A histidine, the only aromatic residue at the site, lay among glutamates, lysines and aliphatic side chains on a largely helical face of the target, a DNA-binding response regulator from Bacillaceae.

Target sequence: MKVTSLEKEIIELIAHEVPNKEIAKILCYSQRNIEHQISKLFYKFGVQTRVGLIIATISMGLLDLSKIKKVI

Starting nanobody: EVQLVESGGGLVQPGGSLRLSCAASGSIGIILYQAWYRQAPGKGRELVAGIFLSGNQRYADSVKGRFTISRDNAKNTLYLQMNSLRPEDTAVYYCAFLIQSASSGLWRTYWGQGTLVTVSS

A model of the two together, with the target as the first chain:
């Protein structure tokens, strides 16, 4: 599966729980465009949710779970 | 509050080099993503290069092989090494940081005011 540079950036930002509004700001896109890109990612990876997307991308080696800084 | 200040812009001949800096000051939490954008007169703002906390880097096709993004995490400073400069690189260069507040946990995007780069003979 091929993932564009923009798609990889969006996936990494989602993995850190960045809200769509701030994803849009830092990437210089509209929030609506970002929502569209996320919906296309859901279809591309066959997932229904942001959680599903992150699980799928980790399973495929597109994200490294050890580098996602989250404190429990 | 976070403030970003760009420096290092100026006038340079084609084929020359410049190094841009972007220093962050204030109440700095976790910096997830740092990027350089540029805007030429009459044009939209475009990505030049970005770097994630993870170290993953992105470059616009027009600058690959000529520009290098880097950072000094201890100084909260982002750099852009620009080599083999062309007239088409003339623009105002902006830095942007995506930061999570240590106190609130909220994400916010900060932008600098820009530094002008002019490439002309």
């Amino acid at each position: 599966m091929k993932v564009t540079s923009l798609e990889k950036e969006i996936i990494e930002l989602i993995a850190h729980e960045v809200p769509n509004k701030e994803i849009a700001k830092i990437l210089c896109y509209s929030q609506r465009n970002i929502e569209h890109q996320i919906s296309k990612l859901f279809y591309k990876f066959g997932v229904q949710t942001r959680v599903g997307l992150i699980i799928a991308t980790i399973s495929m080696g597109l994200l490294d779970l050890s580098k996602i800084k989250k404190v429990i | 509050e976070v403030q970003l200040v760009e420096s290092g812009g100026g006038l340079v001949q084609p084929g020359g080099s410049l190094r841009l800096s972007c220093a962050a000051s204030g109440s700095i939490g976790i910096i997830l993503y740092q990027a350089w954008y540029r805007q030429a007169p009459g044009k939209g703002r475009e990505l030049v290069a970005g770097i994630f906390l993870s170290g993953n880097q992105r470059y616009a096709d027009s600058v690959k092989g000529r520009f290098t993004i880097s950072r000094d995490n201890a100084k909260n400073t982002l750099y852009l090494q620009m080599n083999s400069l062309r007239p088409e690189d003339t623009a105002v260069y902006y830095c942007a940081f995506l930061i999570q507040s240590a106190s609130s946990g909220l994400w916010r995007t900060y932008w600098g005011q820009g530094t002008l780069v002019t490439v002309s003979s």

All structures and outcomes described here were computed, and no affinity was measured. Residues were numbered sequentially along each chain, without an antibody scheme.

Initially, the nanobody's CDR2 faced target Glu9 and Glu12, CDR1 reached Leu13 and His16, and CDR3 covered the stretch from His16 to Ile26. Each mutant was made from the best design so far, termed the working design.

## Arg108Tyr/Thr109Asp

With Arg108Tyr/Thr109Asp in CDR3, predicted affinity decreased sharply. Thr109 had hydrogen-bonded to target Glu22 and rested against Lys25 and Ile26. Aspartate formed a salt bridge with Lys25 but lost those hydrogen bonds and brought negative charge beside Glu22, probably a poor exchange. Tyr108 found no steady partner, and the pose shifted. The starting design was kept.

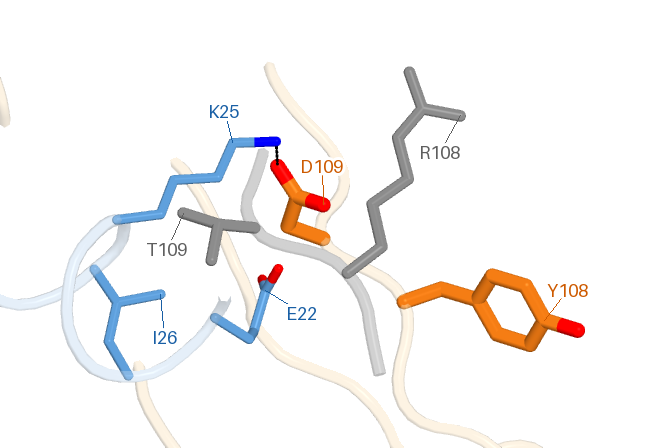
Arg108Tyr/Thr109Asp near target Glu22, Lys25 and Ile26, with old side chains gray, new ones orange and target residues blue. These views use one predicted model apiece and draw its polar contacts as dashes; some don't hold up in repeat predictions, and the text doesn't count them.

## Phe52Asn/Arg108Gly

Predicted affinity increased with Phe52Asn/Arg108Gly, which became the working design. In CDR2, Phe52 had lain across target Glu9, Glu12 and Leu13, whereas the smaller asparagine hydrogen-bonded to Glu12, an amide suiting a carboxylate. Position 108 only grazed target Glu22 before and after. The two contributions could not be separated.

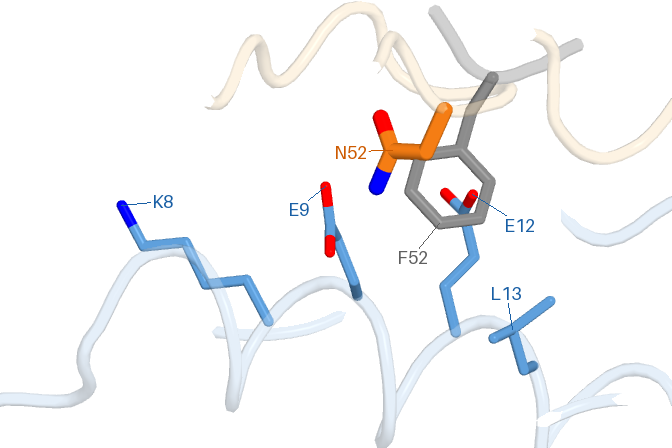
Phe52Asn beside target Glu9, Glu12 and Leu13.

## Phe97Arg/Leu98Val

The CDR3 mutant Phe97Arg/Leu98Val left predicted affinity essentially unchanged and was not adopted. Position 97 contributed little contact with either side chain. Valine kept leucine's contact with target Ile26 but no longer reached Val18, suggesting some tolerance for a shorter residue.

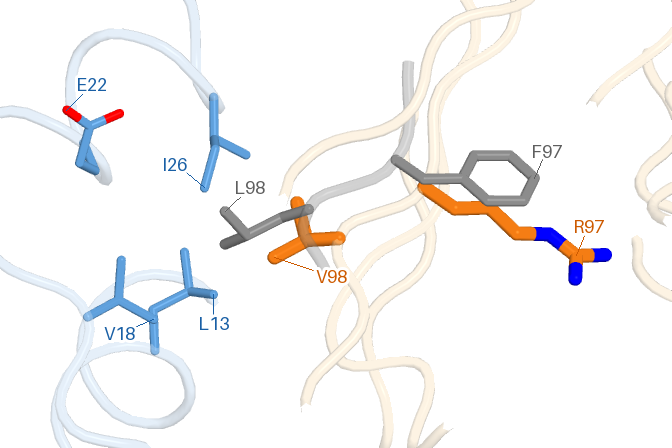
Phe97Arg/Leu98Val near target Val18 and Ile26.

## Asn52Arg/Ala96Val

Asn52Arg/Ala96Val caused a large decrease in predicted affinity. Asn52 had bonded to target Glu12, while Ala96 in CDR3 scarcely reached Ile26. Although arginine might have complemented the nearby glutamates, the mutant could not be placed reliably, so no new contacts explained the result.

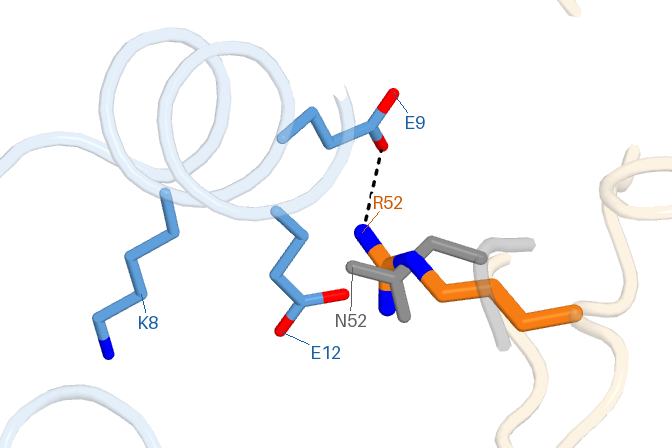
Asn52Arg near target Lys8, Glu9 and Glu12.

## Tyr33Arg/Trp107Ile

For Tyr33Arg/Trp107Ile, predicted affinity decreased steeply. In CDR1, arginine replaced tyrosine's hydrogen bond to target Glu9 with a salt bridge and still touched Ile26 and Leu27. In CDR3, isoleucine met target Val18 and Pro19 but lost tryptophan's packing and hydrogen bond at His16. Losing the broad indole was a plausible cause, although either change could have contributed.

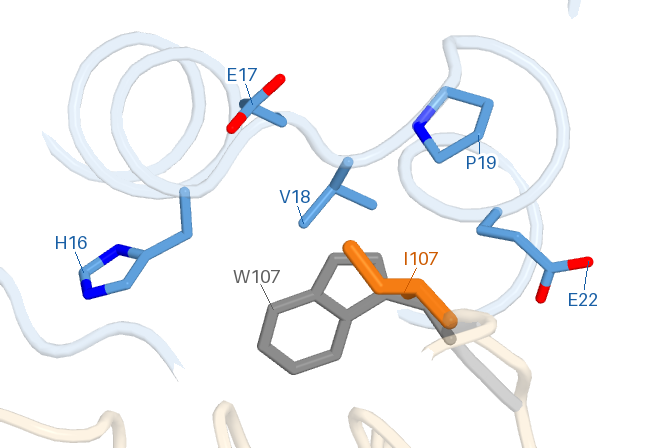
Trp107Ile beside target His16, Val18 and Pro19.

## Arg58Leu/Trp107Ile

Arg58Leu/Trp107Ile also greatly decreased predicted affinity. Arg58 in CDR2 had lain along target Ser5 and Leu6 and formed a salt bridge with Glu9, which leucine could not supply. No dependable pose emerged, perhaps because two separate anchors were altered together.

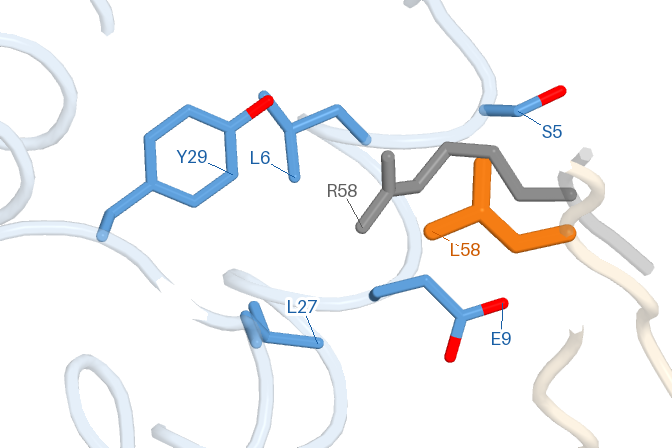
Arg58Leu near target Ser5, Leu6 and Glu9.

## Leu53Thr/Arg58Leu

A large decrease in predicted affinity followed Leu53Thr/Arg58Leu, both in CDR2. Leu58 still touched target Ser5 and Glu9, but without charge pairing. Position 53 lost its backbone hydrogen bond to target Glu12 and its packing against Lys69. New bonds from binder Asn52 and Asn56 to Glu9 apparently did not compensate.

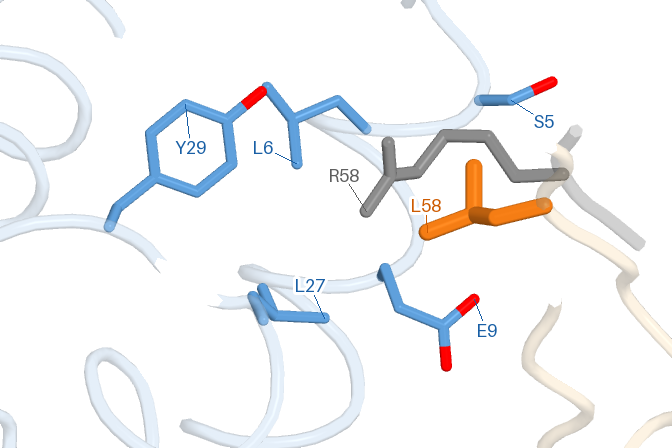
Arg58Leu with target Ser5, Leu6, Glu9 and Leu27.

## Gly50Asn/Arg58Ser

Predicted affinity decreased with Gly50Asn/Arg58Ser in CDR2. Position 50 remained at the fringe of target Glu9, and the short serine kept none of arginine's contacts. Binder Tyr33 also lost its bond to Glu9, so the result may have reflected a carboxylate deprived of two partners.

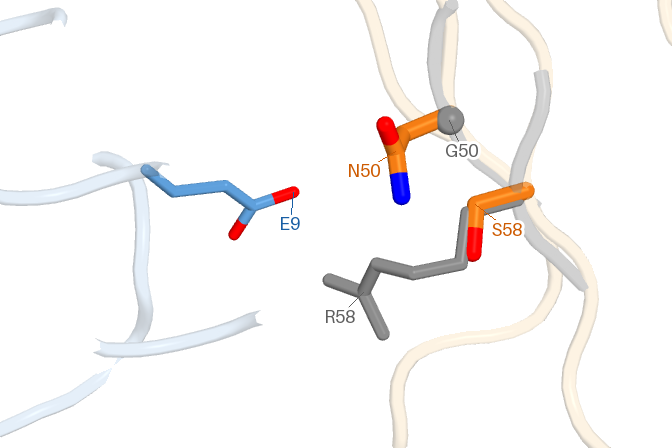
Gly50Asn/Arg58Ser near target Glu9, with the old binder laid onto the new pose.

## Ile30Phe/Asn52Leu

Ile30Phe/Asn52Leu increased predicted affinity, and both changes were carried forward. In CDR1, Ile30 had touched target Lys69 and Val71, whereas the phenyl ring spanned Lys69 and His16. Leu52 gave up the hydrogen bond to target Glu12 but covered Glu9, Glu12 and Leu13, much as the original phenylalanine had. Added packing probably outweighed the lost polar bonds, though neither change was tested alone.

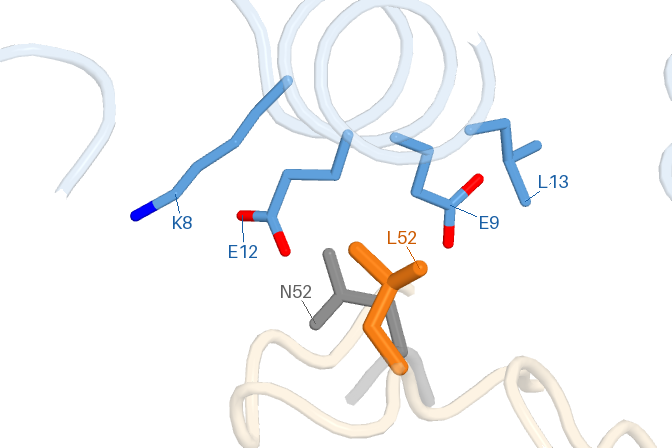
Asn52Leu beside target Glu9, Glu12 and Leu13.

## Tyr33Lys/Ser54Asp

With Tyr33Lys/Ser54Asp, predicted affinity decreased. Lys33, like arginine earlier, traded a hydrogen bond for a salt bridge with target Glu9 while retaining Ile26 and Leu27. In CDR2, Ser54 had bonded to target Glu12, but aspartate made no lasting contact, plausibly because the two acids repelled each other.

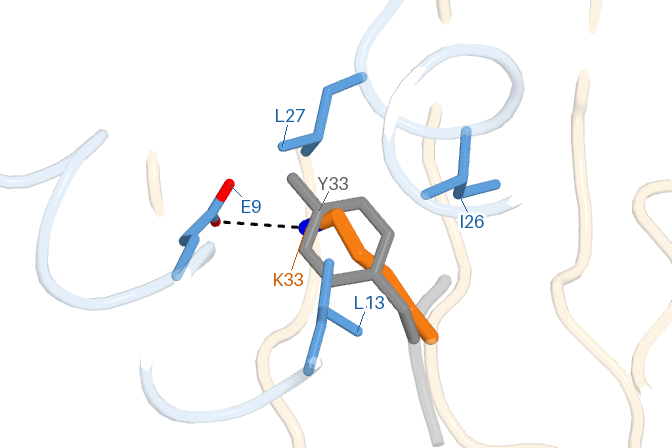
Tyr33Lys among target Glu9, Leu13, Ile26 and Leu27.

## Phe97Asp/Gln100Tyr

Predicted affinity held roughly steady for Phe97Asp/Gln100Tyr in CDR3, and the working design was retained. Position 97 remained marginal to the interface. Gln100's hydrogen bond to target Lys70 gave way to tyrosine packing against Val71, seemingly an even trade.

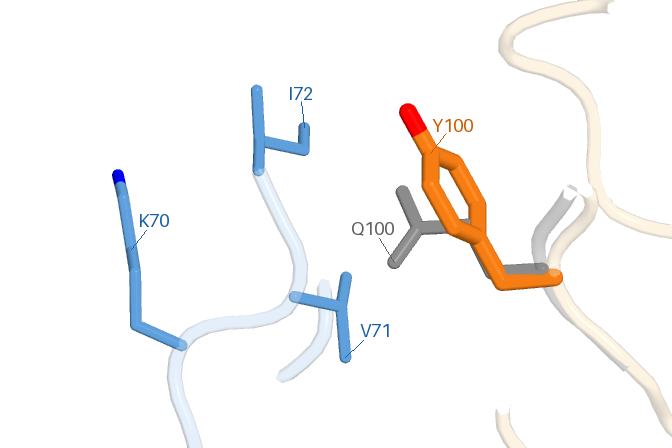
Gln100Tyr near target Lys70, Val71 and Ile72.

## Arg58Lys/Trp107Val

Arg58Lys/Trp107Val decreased predicted affinity markedly. Lysine preserved the salt bridge with target Glu9 but lost arginine's packing along Ser5 and Leu6. Valine touched only target Val18, where tryptophan had also engaged His16 and Pro19. Preserving charge and hydrophobicity thus appeared insufficient without the larger side chains' surface.

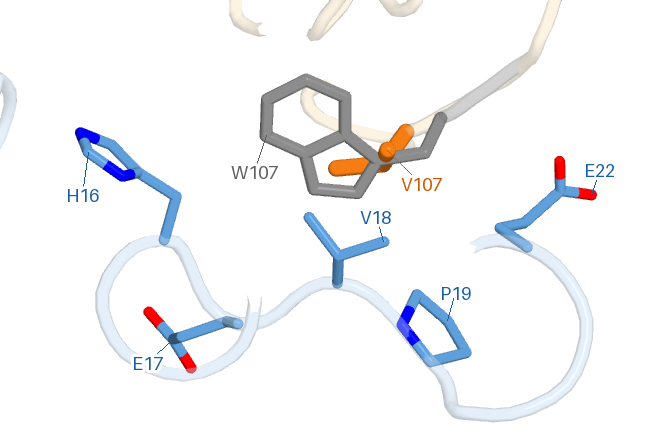
Trp107Val beside target His16, Val18 and Pro19.

## Arg58Tyr/Thr109Phe

For Arg58Tyr/Thr109Phe, the decrease in predicted affinity was large. The changes removed the charge that had paired with target Glu9 and the hydroxyl beside Glu22. Bulky rings may have suited neither position, but the pose was too uncertain to show their contacts.

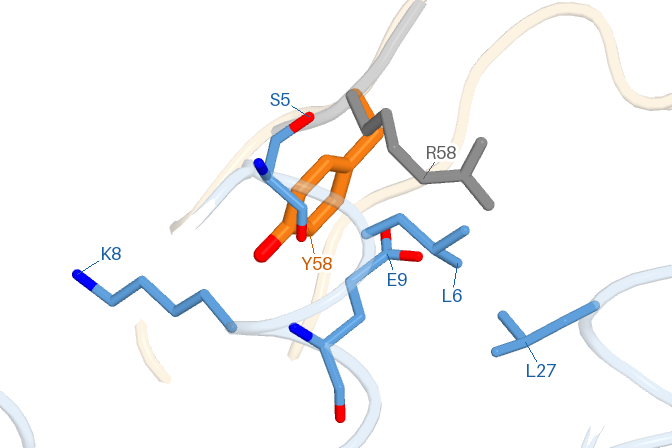
Arg58Tyr near target Ser5, Leu6 and Glu9, with the mutant laid onto the working design's pose.

## Gly50Met/Leu52Ala

Gly50Met/Leu52Ala brought a decrease in predicted affinity. Methionine settled against target Glu9, which glycine had hardly reached, but alanine surrendered leucine's packing and merely brushed Glu12. Bulk at binder position 50 apparently did not substitute for contact at 52.

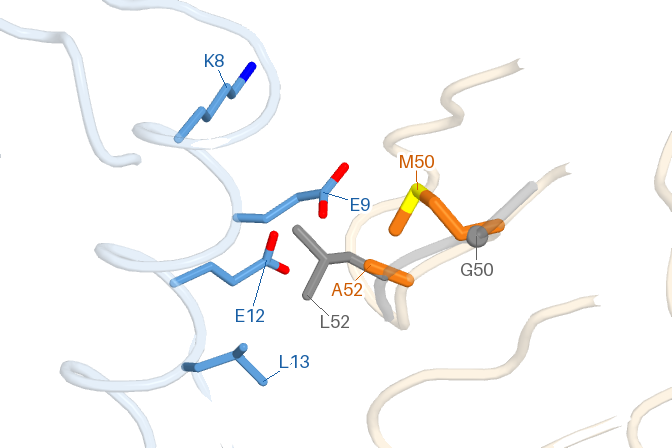
Gly50Met/Leu52Ala near target Glu9, Glu12 and Leu13.

## Leu53Asp/Asn56Arg

With Leu53Asp/Asn56Arg in CDR2, predicted affinity increased, giving a new working design. Arg56 kept asparagine's contact with target Lys8 and added a salt bridge to Glu12, which probably outweighed the nearby like charge. Position 53 remained peripheral, although aspartate could have complemented target Lys69. Elsewhere, framework Tyr37 gained a hydrogen bond to the backbone of target Leu27.

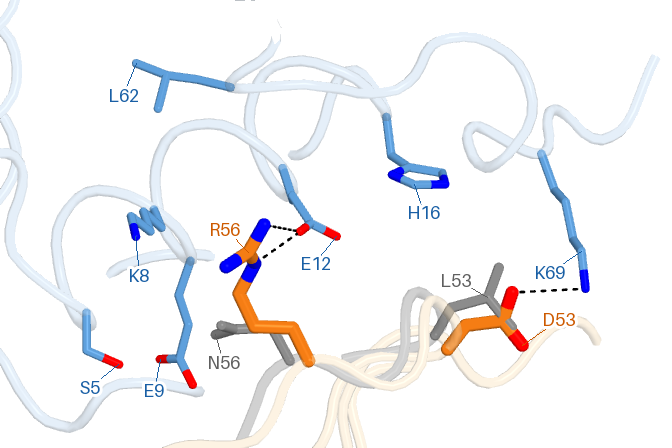
Leu53Asp/Asn56Arg near target Lys8, Glu12 and Lys69.

## Ser54Glu/Gln100Val

Ser54Glu/Gln100Val sharply decreased predicted affinity and was discarded. Glutamate replaced serine's hydrogen bond to target Glu12 with a close approach of negative charges, while Val100 made fuller contact with target Val71 than glutamine had. Repulsion was the likelier cause, consistent with the earlier Ser54Asp change.

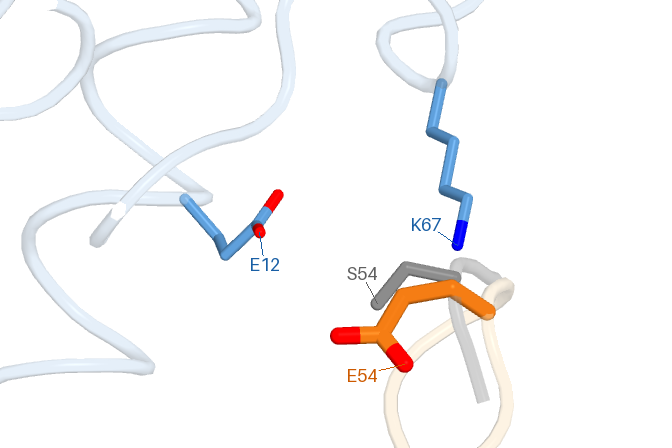
Ser54Glu beside target Glu12 and Lys67.

## Requirements of the site

The best design was the Leu53Asp/Asn56Arg mutant, whose predicted affinity was far above that of the start. In total it carried Ile30Phe/Phe52Leu/Leu53Asp/Asn56Arg/Arg108Gly.

Final sequence: EVQLVESGGGLVQPGGSLRLSCAASGSIGFILYQAWYRQAPGKGRELVAGILDSGRQRYADSVKGRFTISRDNAKNTLYLQMNSLRPEDTAVYYCAFLIQSASSGLWGTYWGQGTLVTVSS

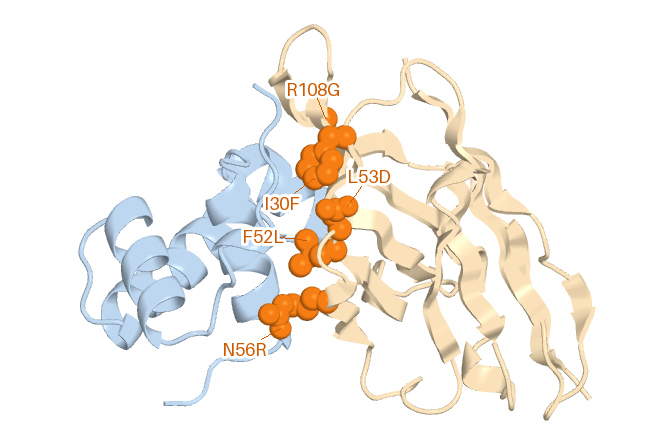
The final complex, with the target pale blue, the binder pale orange and side chains differing from the start as orange spheres.

The predictions favored a binder that surrounded target Glu9 and Glu12 with hydrogen-bond donors and positive charge: Tyr33 and Arg58 for the former, Ser54 and Arg56 for the latter. They also favored broad nonpolar cover around target His16 and Val18, supplied by binder Phe30, Leu32 and Trp107, and a side chain at 52 large enough to engage the helix. Binder Thr109 offered a small, neutral partner for target Glu22, while framework Tyr37 bonded to the target backbone at Ile26 and Leu27. Binder position 97 tolerated either charge.

The models disfavored acids at binder positions 54 and 109, alanine or arginine at 52, basic replacements for Tyr33, and every tested replacement of Arg58 or Trp107. Because changes came in pairs, these preferences remained inferences, best supported where the same position fared poorly with different partners.